Substitutions in a minibinder for a thioredoxin family protein

The starting design is a helical minibinder of 77 residues that lays its third and fourth helices against its target, a thioredoxin family protein from Bacillaceae.

Target sequence: MINIEKIEEIDSFIDENELAFFYVSQPNCGVCRALLPKVKDLLKDYPKIKSAYVNTDLIPEVAEKFSVFTIPVLLLYVEGKEMLRKARFVSMDELEYEISKLYRLFYS

Starting design: GRRWERLINGLREVAEKHKDENPEVSEQLYEIARIAREEGDARKVVDMLDDVDSVIYGVDPEFDKDVIEAFDLVFDL

The two are predicted to dock like this:
């Protein structure tokens, strides 16, 4: 999972990767810190998903760009189109089901 | 169920472990555990835990670590 430090890197990341995952977060967020390691472990099973961490304290424009009203927000872009969005309270069982479904459909 | 009970018990264990060093935050964790048992509202529990974490983040690293580990259980419900 790479760190995105500039707003323009977001569009580049979407364009360069067939499956682009964003973890939108900030350091002073207990929910964000608790969820992140679970998401990192989940993504190990989906090696073709390229993932990025986005710190809203460093890139406050991201809130408007992604229409983020609460954190964390998990986004999956498939060929430049937002196909998955989860926010704040995230069930890991539901997240894995949705990711696996999109991954399977895209690479089948 | 079992996962909900593990969360509640985990919160009480963290509260008990740290009660002498930070009785005010420990008391808040006991309150969250009681509300979790009485109301069963996971979203409310997440919001309350996040508020507790905001008080101890950067101040008491061992307490914060234990709270984050208790948080972890909520995502497996």
């Amino acid at each position: 999972m790479i760190n995105i430090e500039k707003i323009e890197e977001i569009d580049s990341f979407i364009d360069e990767n067939e499956l682009a995952f964003f973890y939108v977060s900030q350091p002073n967020c207990g929910v964000c810190r608790a969820l992140l390691p679970k998401v990192k472990d989940l993504l190990k099973d989906y090696p073709k998903i390229k993932s990025a961490y986005v710190n809203t304290d460093l890139i406050p424009e991201v809130a408007e760009k992604f229409s983020v009203f609460t954190i964390p927000v998990l986004l999956l872009y498939v060929e430049g189109k937002e196909m998955l969005r989860k926010a704040r309270f995230v069930s890991m069982d539901e997240l894995e089901y949705e990711i696996s479904k999109l991954y399977r459909l895209f690479y089948s | 169920g079992r996962r909900w009970e593990r969360l509640i018990n985990g919160l009480r264990e963290v509260a008990e472990k740290h009660k002498d060093e930070n009785p005010e935050v420990s008391e808040q964790l006991y309150e969250i555990a009681r509300i979790a048992r009485e109301e069963g509202d996971a979203r409310k529990v997440v919001d309350m835990l996040d508020d507790v974490d905001s008080v101890i983040y950067g101040v008491d690293p061992e307490f914060d670590k234990d709270v984050i580990e208790a948080f972890d259980l909520v995502f497996d419900l």

On the binder's third helix, Ala42, Arg43 and Val46 gather around target Phe89, while Asp47 and Asp50 pair with target Arg88. On the fourth, Ile68, Phe71 and Phe75 lie along the target helix that runs from Gly30 to Lys38. Every structure and binding outcome here is computed by a model, and none is measured. Each mutant is made from and compared with the incumbent, the best design so far, which stays until a mutant beats it.

Problem. What happens with lysine in place of Tyr57, in a binder loop?

Solution. The mutant comes out behind in the prediction. Tyrosine rests against target Pro27, Asn28 and Arg33, whereas the lysine mutant cannot be placed with confidence. The ring may help seat this version of the binder.

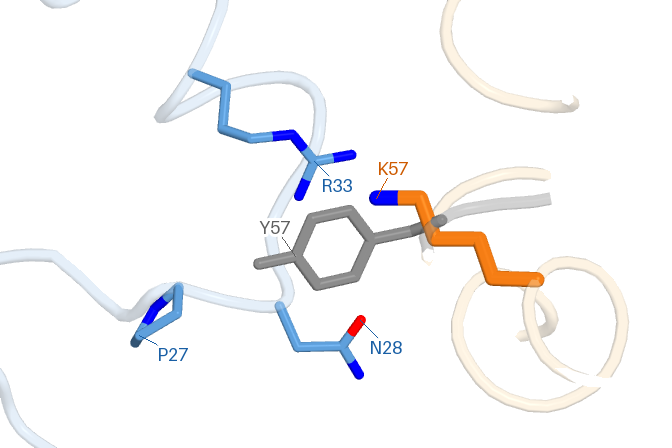
Lysine (orange) in place of Tyr57 (gray), with target Pro27, Asn28 and Arg33 in blue. Throughout, dashed lines are the polar contacts of just the one model drawn; only those that persist from model to model count as bonds in the text.

Problem. What about serine in place of Gly1, at the chain's start, with tyrosine in place of Arg43, on the third helix?

Solution. The pair is expected to help, and both are carried forward. Position 1 makes no lasting contact either way. Tyrosine keeps arginine's contact with target Phe89 and adds target Arg88, while binder Val46 reaches target Val31. A neutral ring plausibly suits a positive neighbour better, though neither substitution is tested alone here.

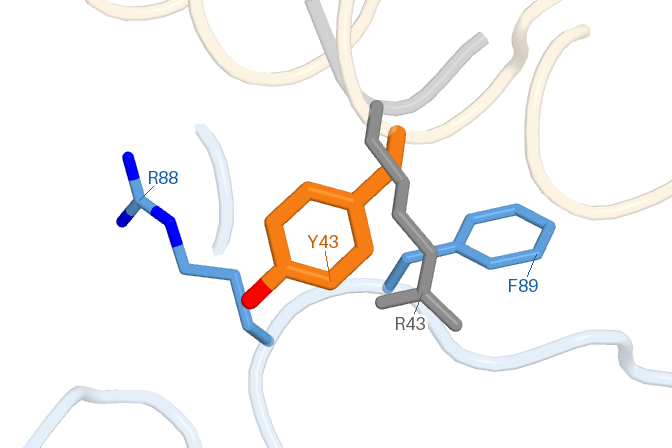
Tyrosine in place of Arg43, with target Arg88 and Phe89.

Problem. How does the third helix take proline in place of Ala42 with arginine in place of Tyr43?

Solution. This is a poorer predicted binder. Position 42 lets go of target Phe89, position 43 loses target Arg88, and binder Arg3 loses its salt bridge to target Asp93. Either substitution could be responsible.

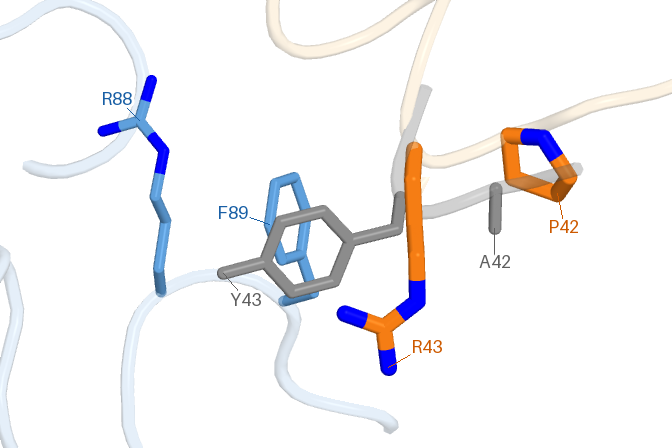
Arginine in place of Tyr43 and proline in place of Ala42, with target Arg88 and Phe89.

Problem. What follows from glutamine in place of Tyr43 and tyrosine in place of Asp50, on the same helix?

Solution. Together they are predicted to be severely damaging, and no reliable pose emerges. Asp50 hydrogen-bonds to the backbone of target Gly30 and pairs with target Arg88. A bulky, neutral tyrosine probably cannot do both, but losing the ring at 43 may also matter.

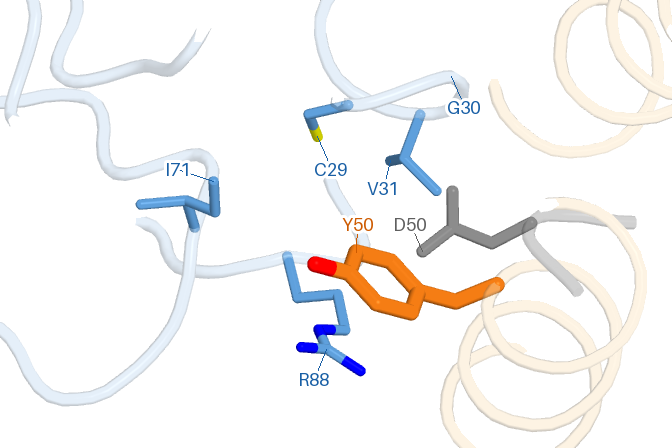
Tyrosine in place of Asp50, with target Cys29, Gly30, Val31 and Arg88.

Problem. What does leucine in place of Phe71 do on the fourth helix?

Solution. It is expected to hurt badly. Phenylalanine covers target Gly30, Val31 and Ala34, and with leucine the binder's placement becomes uncertain. These small residues seem to offer a shallow surface suited to a broad, flat ring.

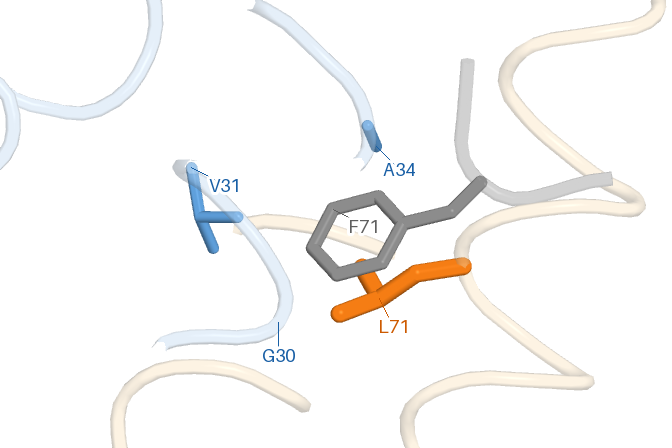
Leucine in place of Phe71, with target Gly30, Val31 and Ala34.

Problem. And glutamate in place of Ile68 with tyrosine in place of Phe71, a helical turn apart?

Solution. The mutant falls far behind in the prediction, with no trustworthy pose. Isoleucine lies against target Gly30, Arg33 and Ala34, next to the binder's ring. Both substitutions bring polar groups to a largely nonpolar patch, where shedding water may be costly.

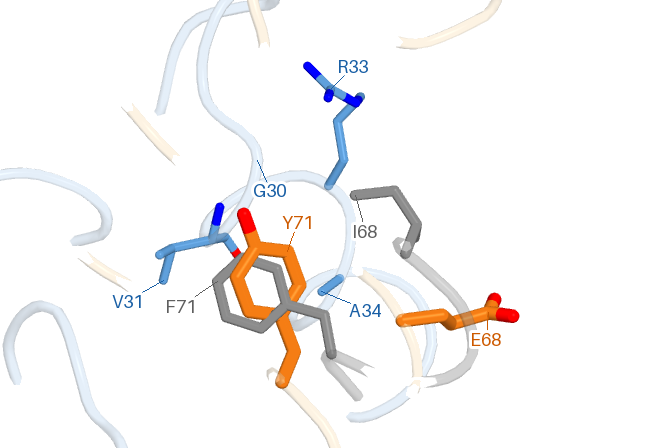
Tyrosine in place of Phe71 and glutamate in place of Ile68, with target Gly30, Val31, Arg33 and Ala34.

Problem. How does alanine in place of Asp53 fare on the third helix?

Solution. It comes out ahead in the prediction and joins the incumbent. Aspartate touches target Gly30 and forms a salt bridge with target Arg33, while alanine only grazes them. Binder Val46 gains target Arg88, and binder Asp76 loses its bridge to target Lys38. Perhaps the charge at 53 costs more to bury than its pairing repays.

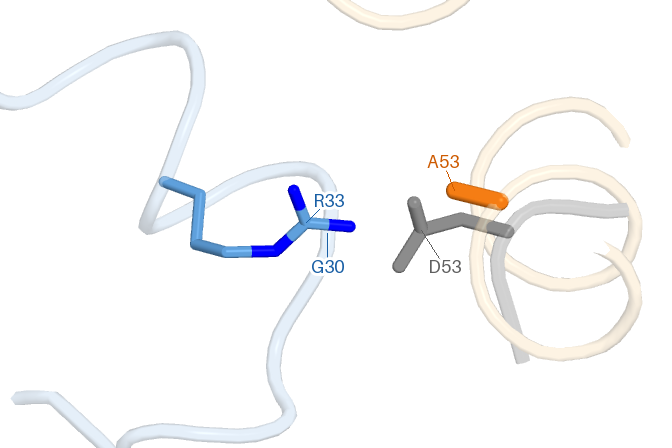
Alanine in place of Asp53, with target Gly30 and Arg33.

Problem. What does tyrosine in place of Phe71 do by itself?

Solution. It makes a much poorer predicted binder, one the model cannot seat reliably. The only addition is a hydroxyl, which suggests that the surface of target Gly30, Val31 and Ala34 lacks either room or a hydrogen-bond partner for it.

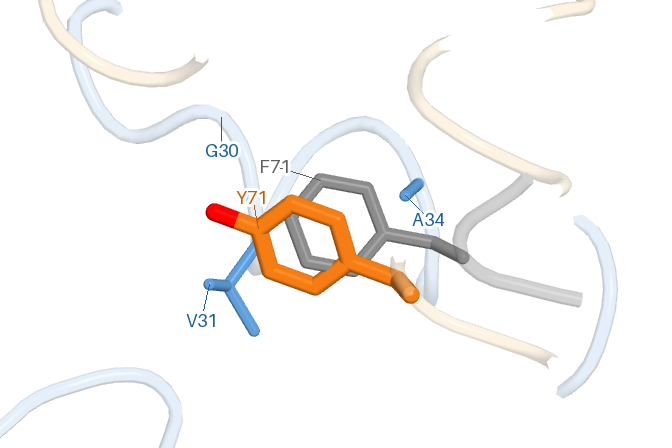
Tyrosine in place of Phe71, with target Gly30, Val31 and Ala34.

Problem. What of tryptophan in place of Tyr43, on the third helix?

Solution. This substitution is expected to hurt. In the incumbent, tyrosine leans only on target Phe89, and tryptophan reaches target Arg88 as well. The contacts therefore leave the setback unexplained.

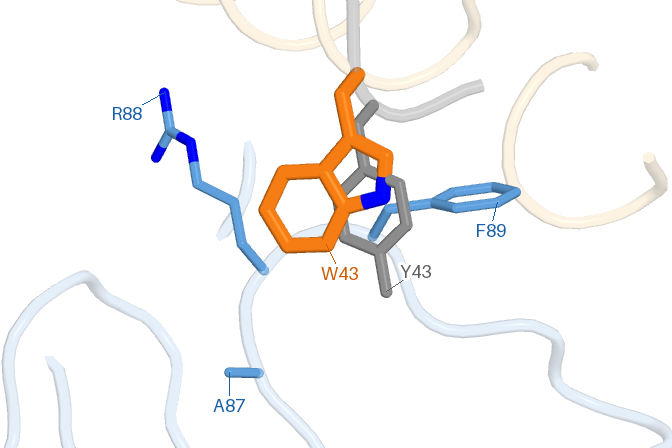
Tryptophan in place of Tyr43, with target Ala87, Arg88 and Phe89.

Problem. Where does isoleucine in place of Phe71 leave the design?

Solution. It lands behind in the prediction. Isoleucine still meets target Gly30, Val31 and Ala34, but contacts shift elsewhere: binder Asp76 regains target Lys38, for example, while binder Ala42 loses target Phe89. A branched side chain may seat the helices differently from a flat ring.

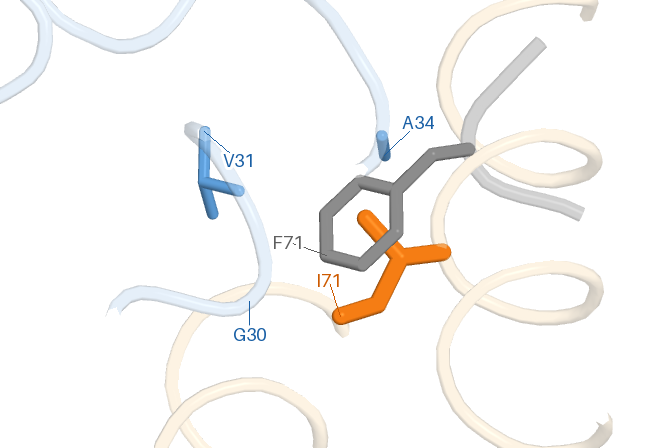
Isoleucine in place of Phe71, with target Gly30, Val31 and Ala34.

Problem. What is the effect of methionine in place of Ile68, on the fourth helix?

Solution. The substitution is predicted to be advantageous and is kept. Both side chains touch target Gly30, Arg33 and Ala34, so no new partner explains the gain. Flexible, unbranched methionine may simply fit that surface more comfortably.

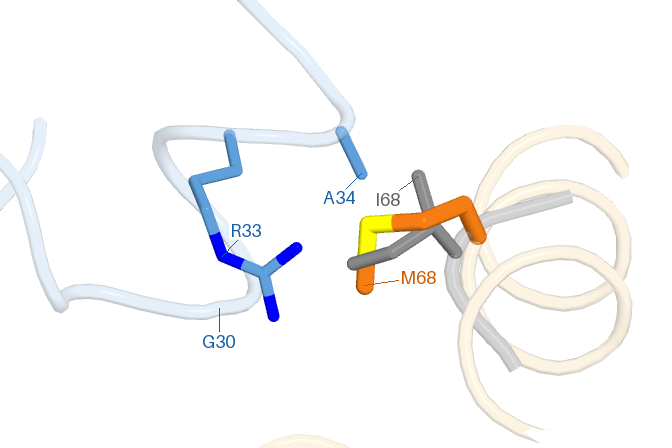
Methionine in place of Ile68, with target Gly30, Arg33 and Ala34.

Problem. How does the third helix respond to leucine in place of Val46?

Solution. The prediction puts this mutant far behind. Valine nestles among target Val31, Arg88 and Phe89, and leucine retains only the last. Binder Arg3 and Ala42 also lose their partners, as though the longer side chain props the interface open.

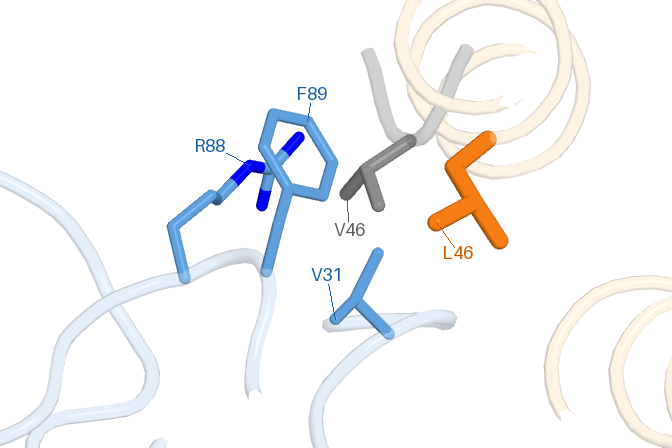
Leucine in place of Val46, with target Val31, Arg88 and Phe89.

Problem. What comes of tryptophan in place of Tyr57, in the loop, with glutamine in place of Phe75, on the fourth helix?

Solution. The pair is expected to hurt greatly and yields no dependable pose. Tyr57 touches target Arg33, while Phe75 fits among target Val31, Ala34, Leu35 and Lys38, its backbone hydrogen-bonded to that of target Met92. Losing that nonpolar anchor is a plausible cause, but the substitutions are not separated.

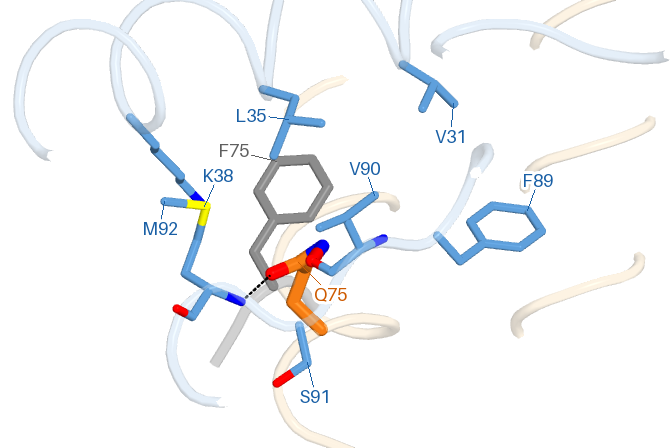
Glutamine in place of Phe75, with target residues including Val31, Leu35, Lys38 and Met92.

Problem. What about phenylalanine in place of Val74, on the fourth helix?

Solution. The result is a far poorer predicted binder. Either side chain meets target Phe89, but binder Ala42 loses that residue, binder Val46 loses target Val31, and binder Arg3 parts from target Asp93. The added bulk probably displaces its neighbours.

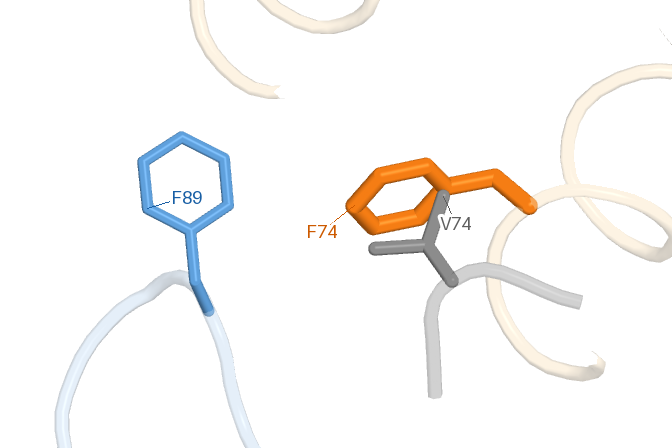
Phenylalanine in place of Val74, with target Phe89.

Problem. At the binder's tail, what does phenylalanine in place of Leu77 do?

Solution. It is predicted to be very damaging. Leucine touches target Phe89 and makes a backbone hydrogen bond to target Ser91, whereas phenylalanine holds no stable contact. Binder Tyr57 gains target Pro27 and Asn28 as binder Arg3 and Ala42 disengage, suggesting that the binder tilts.

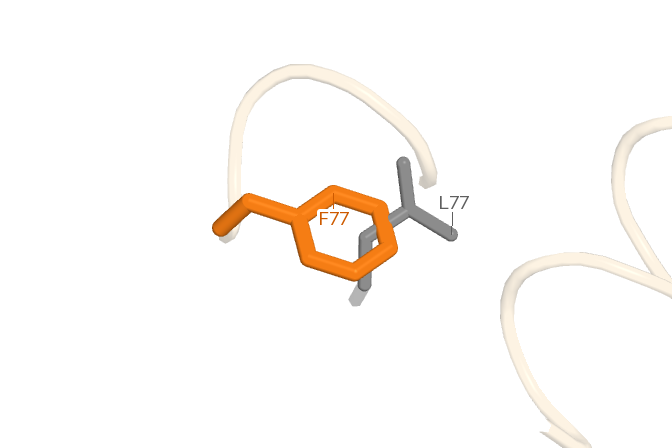
Phenylalanine in place of Leu77, with the old binder laid onto the new pose and no target residue near enough to draw.

Problem. How do proline in place of Ala42 and lysine in place of Tyr57 fare together?

Solution. They give a better predicted binder, which becomes the incumbent. Proline keeps alanine's contact with target Phe89. Lysine, like tyrosine, lies against target Arg33, although this brings positive charges together, and binder Leu77 loses its hydrogen bond to target Ser91. These contacts do not explain the gain. Each substitution appears in an earlier losing mutant, so their effects seem to depend on the surrounding sequence.

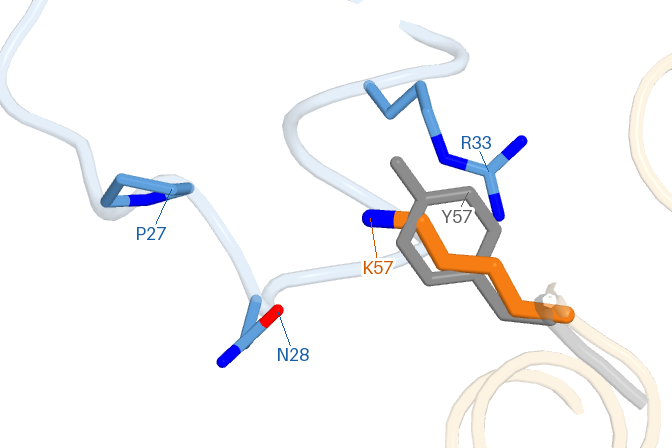
Lysine in place of Tyr57, with target Pro27, Asn28 and Arg33.

Problem. What happens on the fourth helix with lysine in place of Phe75?

Solution. The mutant comes out far behind in the prediction, and its pose is uncertain. The ring's site includes nonpolar target Val31, Ala34 and Leu35 beside positive target Lys38, probably a hostile setting for another positive charge.

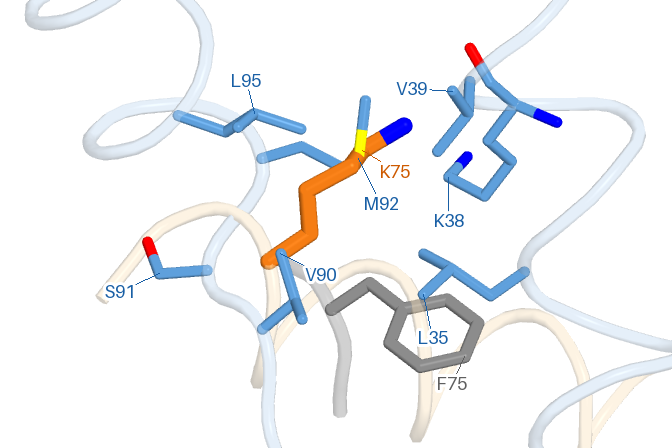
Lysine in place of Phe75, laid onto the earlier design's pose, with target residues including Leu35, Lys38 and Met92.

Problem. What of proline in place of Ala53, on the third helix, with glutamate in place of Met68, on the fourth?

Solution. The combination is expected to hurt severely, leaving no convincing pose. Alanine only brushes the target, but proline could disrupt its helix. Glutamate puts a charge where methionine lies on target Arg33 and Ala34. Either could account for the loss.

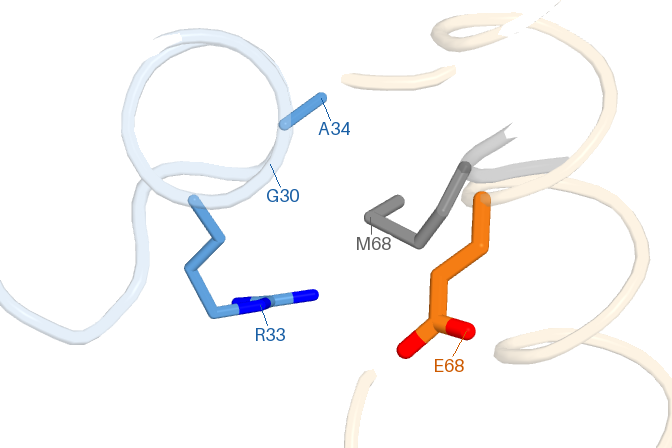
Glutamate in place of Met68, with target Gly30, Arg33 and Ala34.

Problem. What does serine in place of Pro42 do on the third helix?

Solution. It is predicted to be highly damaging. Both residues touch target Phe89, so the contacts offer no explanation. Polar serine may suit that ring less well than alanine or proline does.

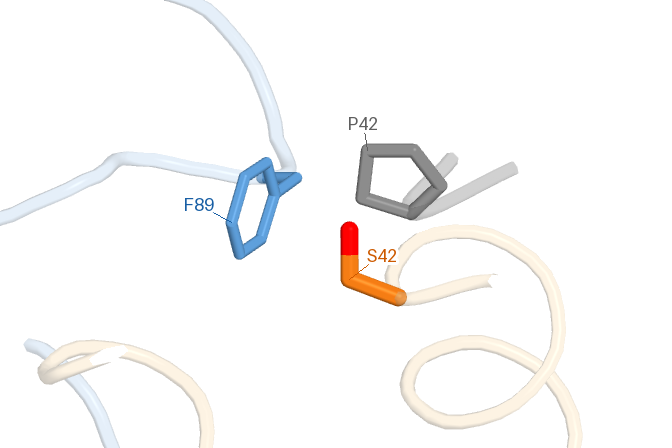
Serine in place of Pro42, with target Phe89.

The best design overall carries Ser1, Pro42, Tyr43, Ala53, Lys57 and Met68. It is a far better predicted binder than the start, and its interface is modelled with confidence.

Final design: SRRWERLINGLREVAEKHKDENPEVSEQLYEIARIAREEGDPYKVVDMLDDVASVIKGVDPEFDKDVMEAFDLVFDL

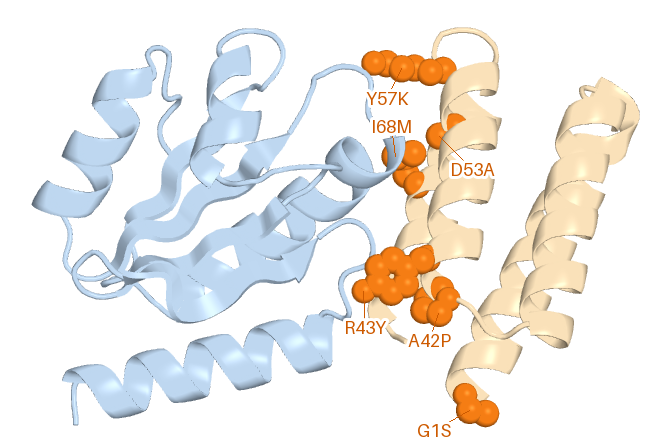
The final complex, with the target pale blue, the binder pale orange and side chains that differ from the start as orange spheres.

What, then, does this target want? The predictions favor nonpolar cover for the target helix from Gly30 to Lys38, with phenylalanine at binder positions 71 and 75 and methionine at 68. Around target Phe89 they favor a close fit from binder Pro42, Tyr43, Val46, Val74 and Leu77. Alanine is preferred to aspartate at 53, while lysine at 57 has support only alongside Pro42.

The favored design also keeps binder Asp50 against the backbone of target Gly30 and Val31. Salt bridges join binder Asp47 and Asp50 to target Arg88, binder Asp64 to target Arg33, binder Asp72 to target Lys38, and binder Arg3 to target Asp93, though none of these residues is substituted alone. On the binder, the predictions discourage extra bulk at 43, 46, 74 and 77, a hydroxyl or branched aliphatic side chain at 71, serine at 42, and positive charge at 75.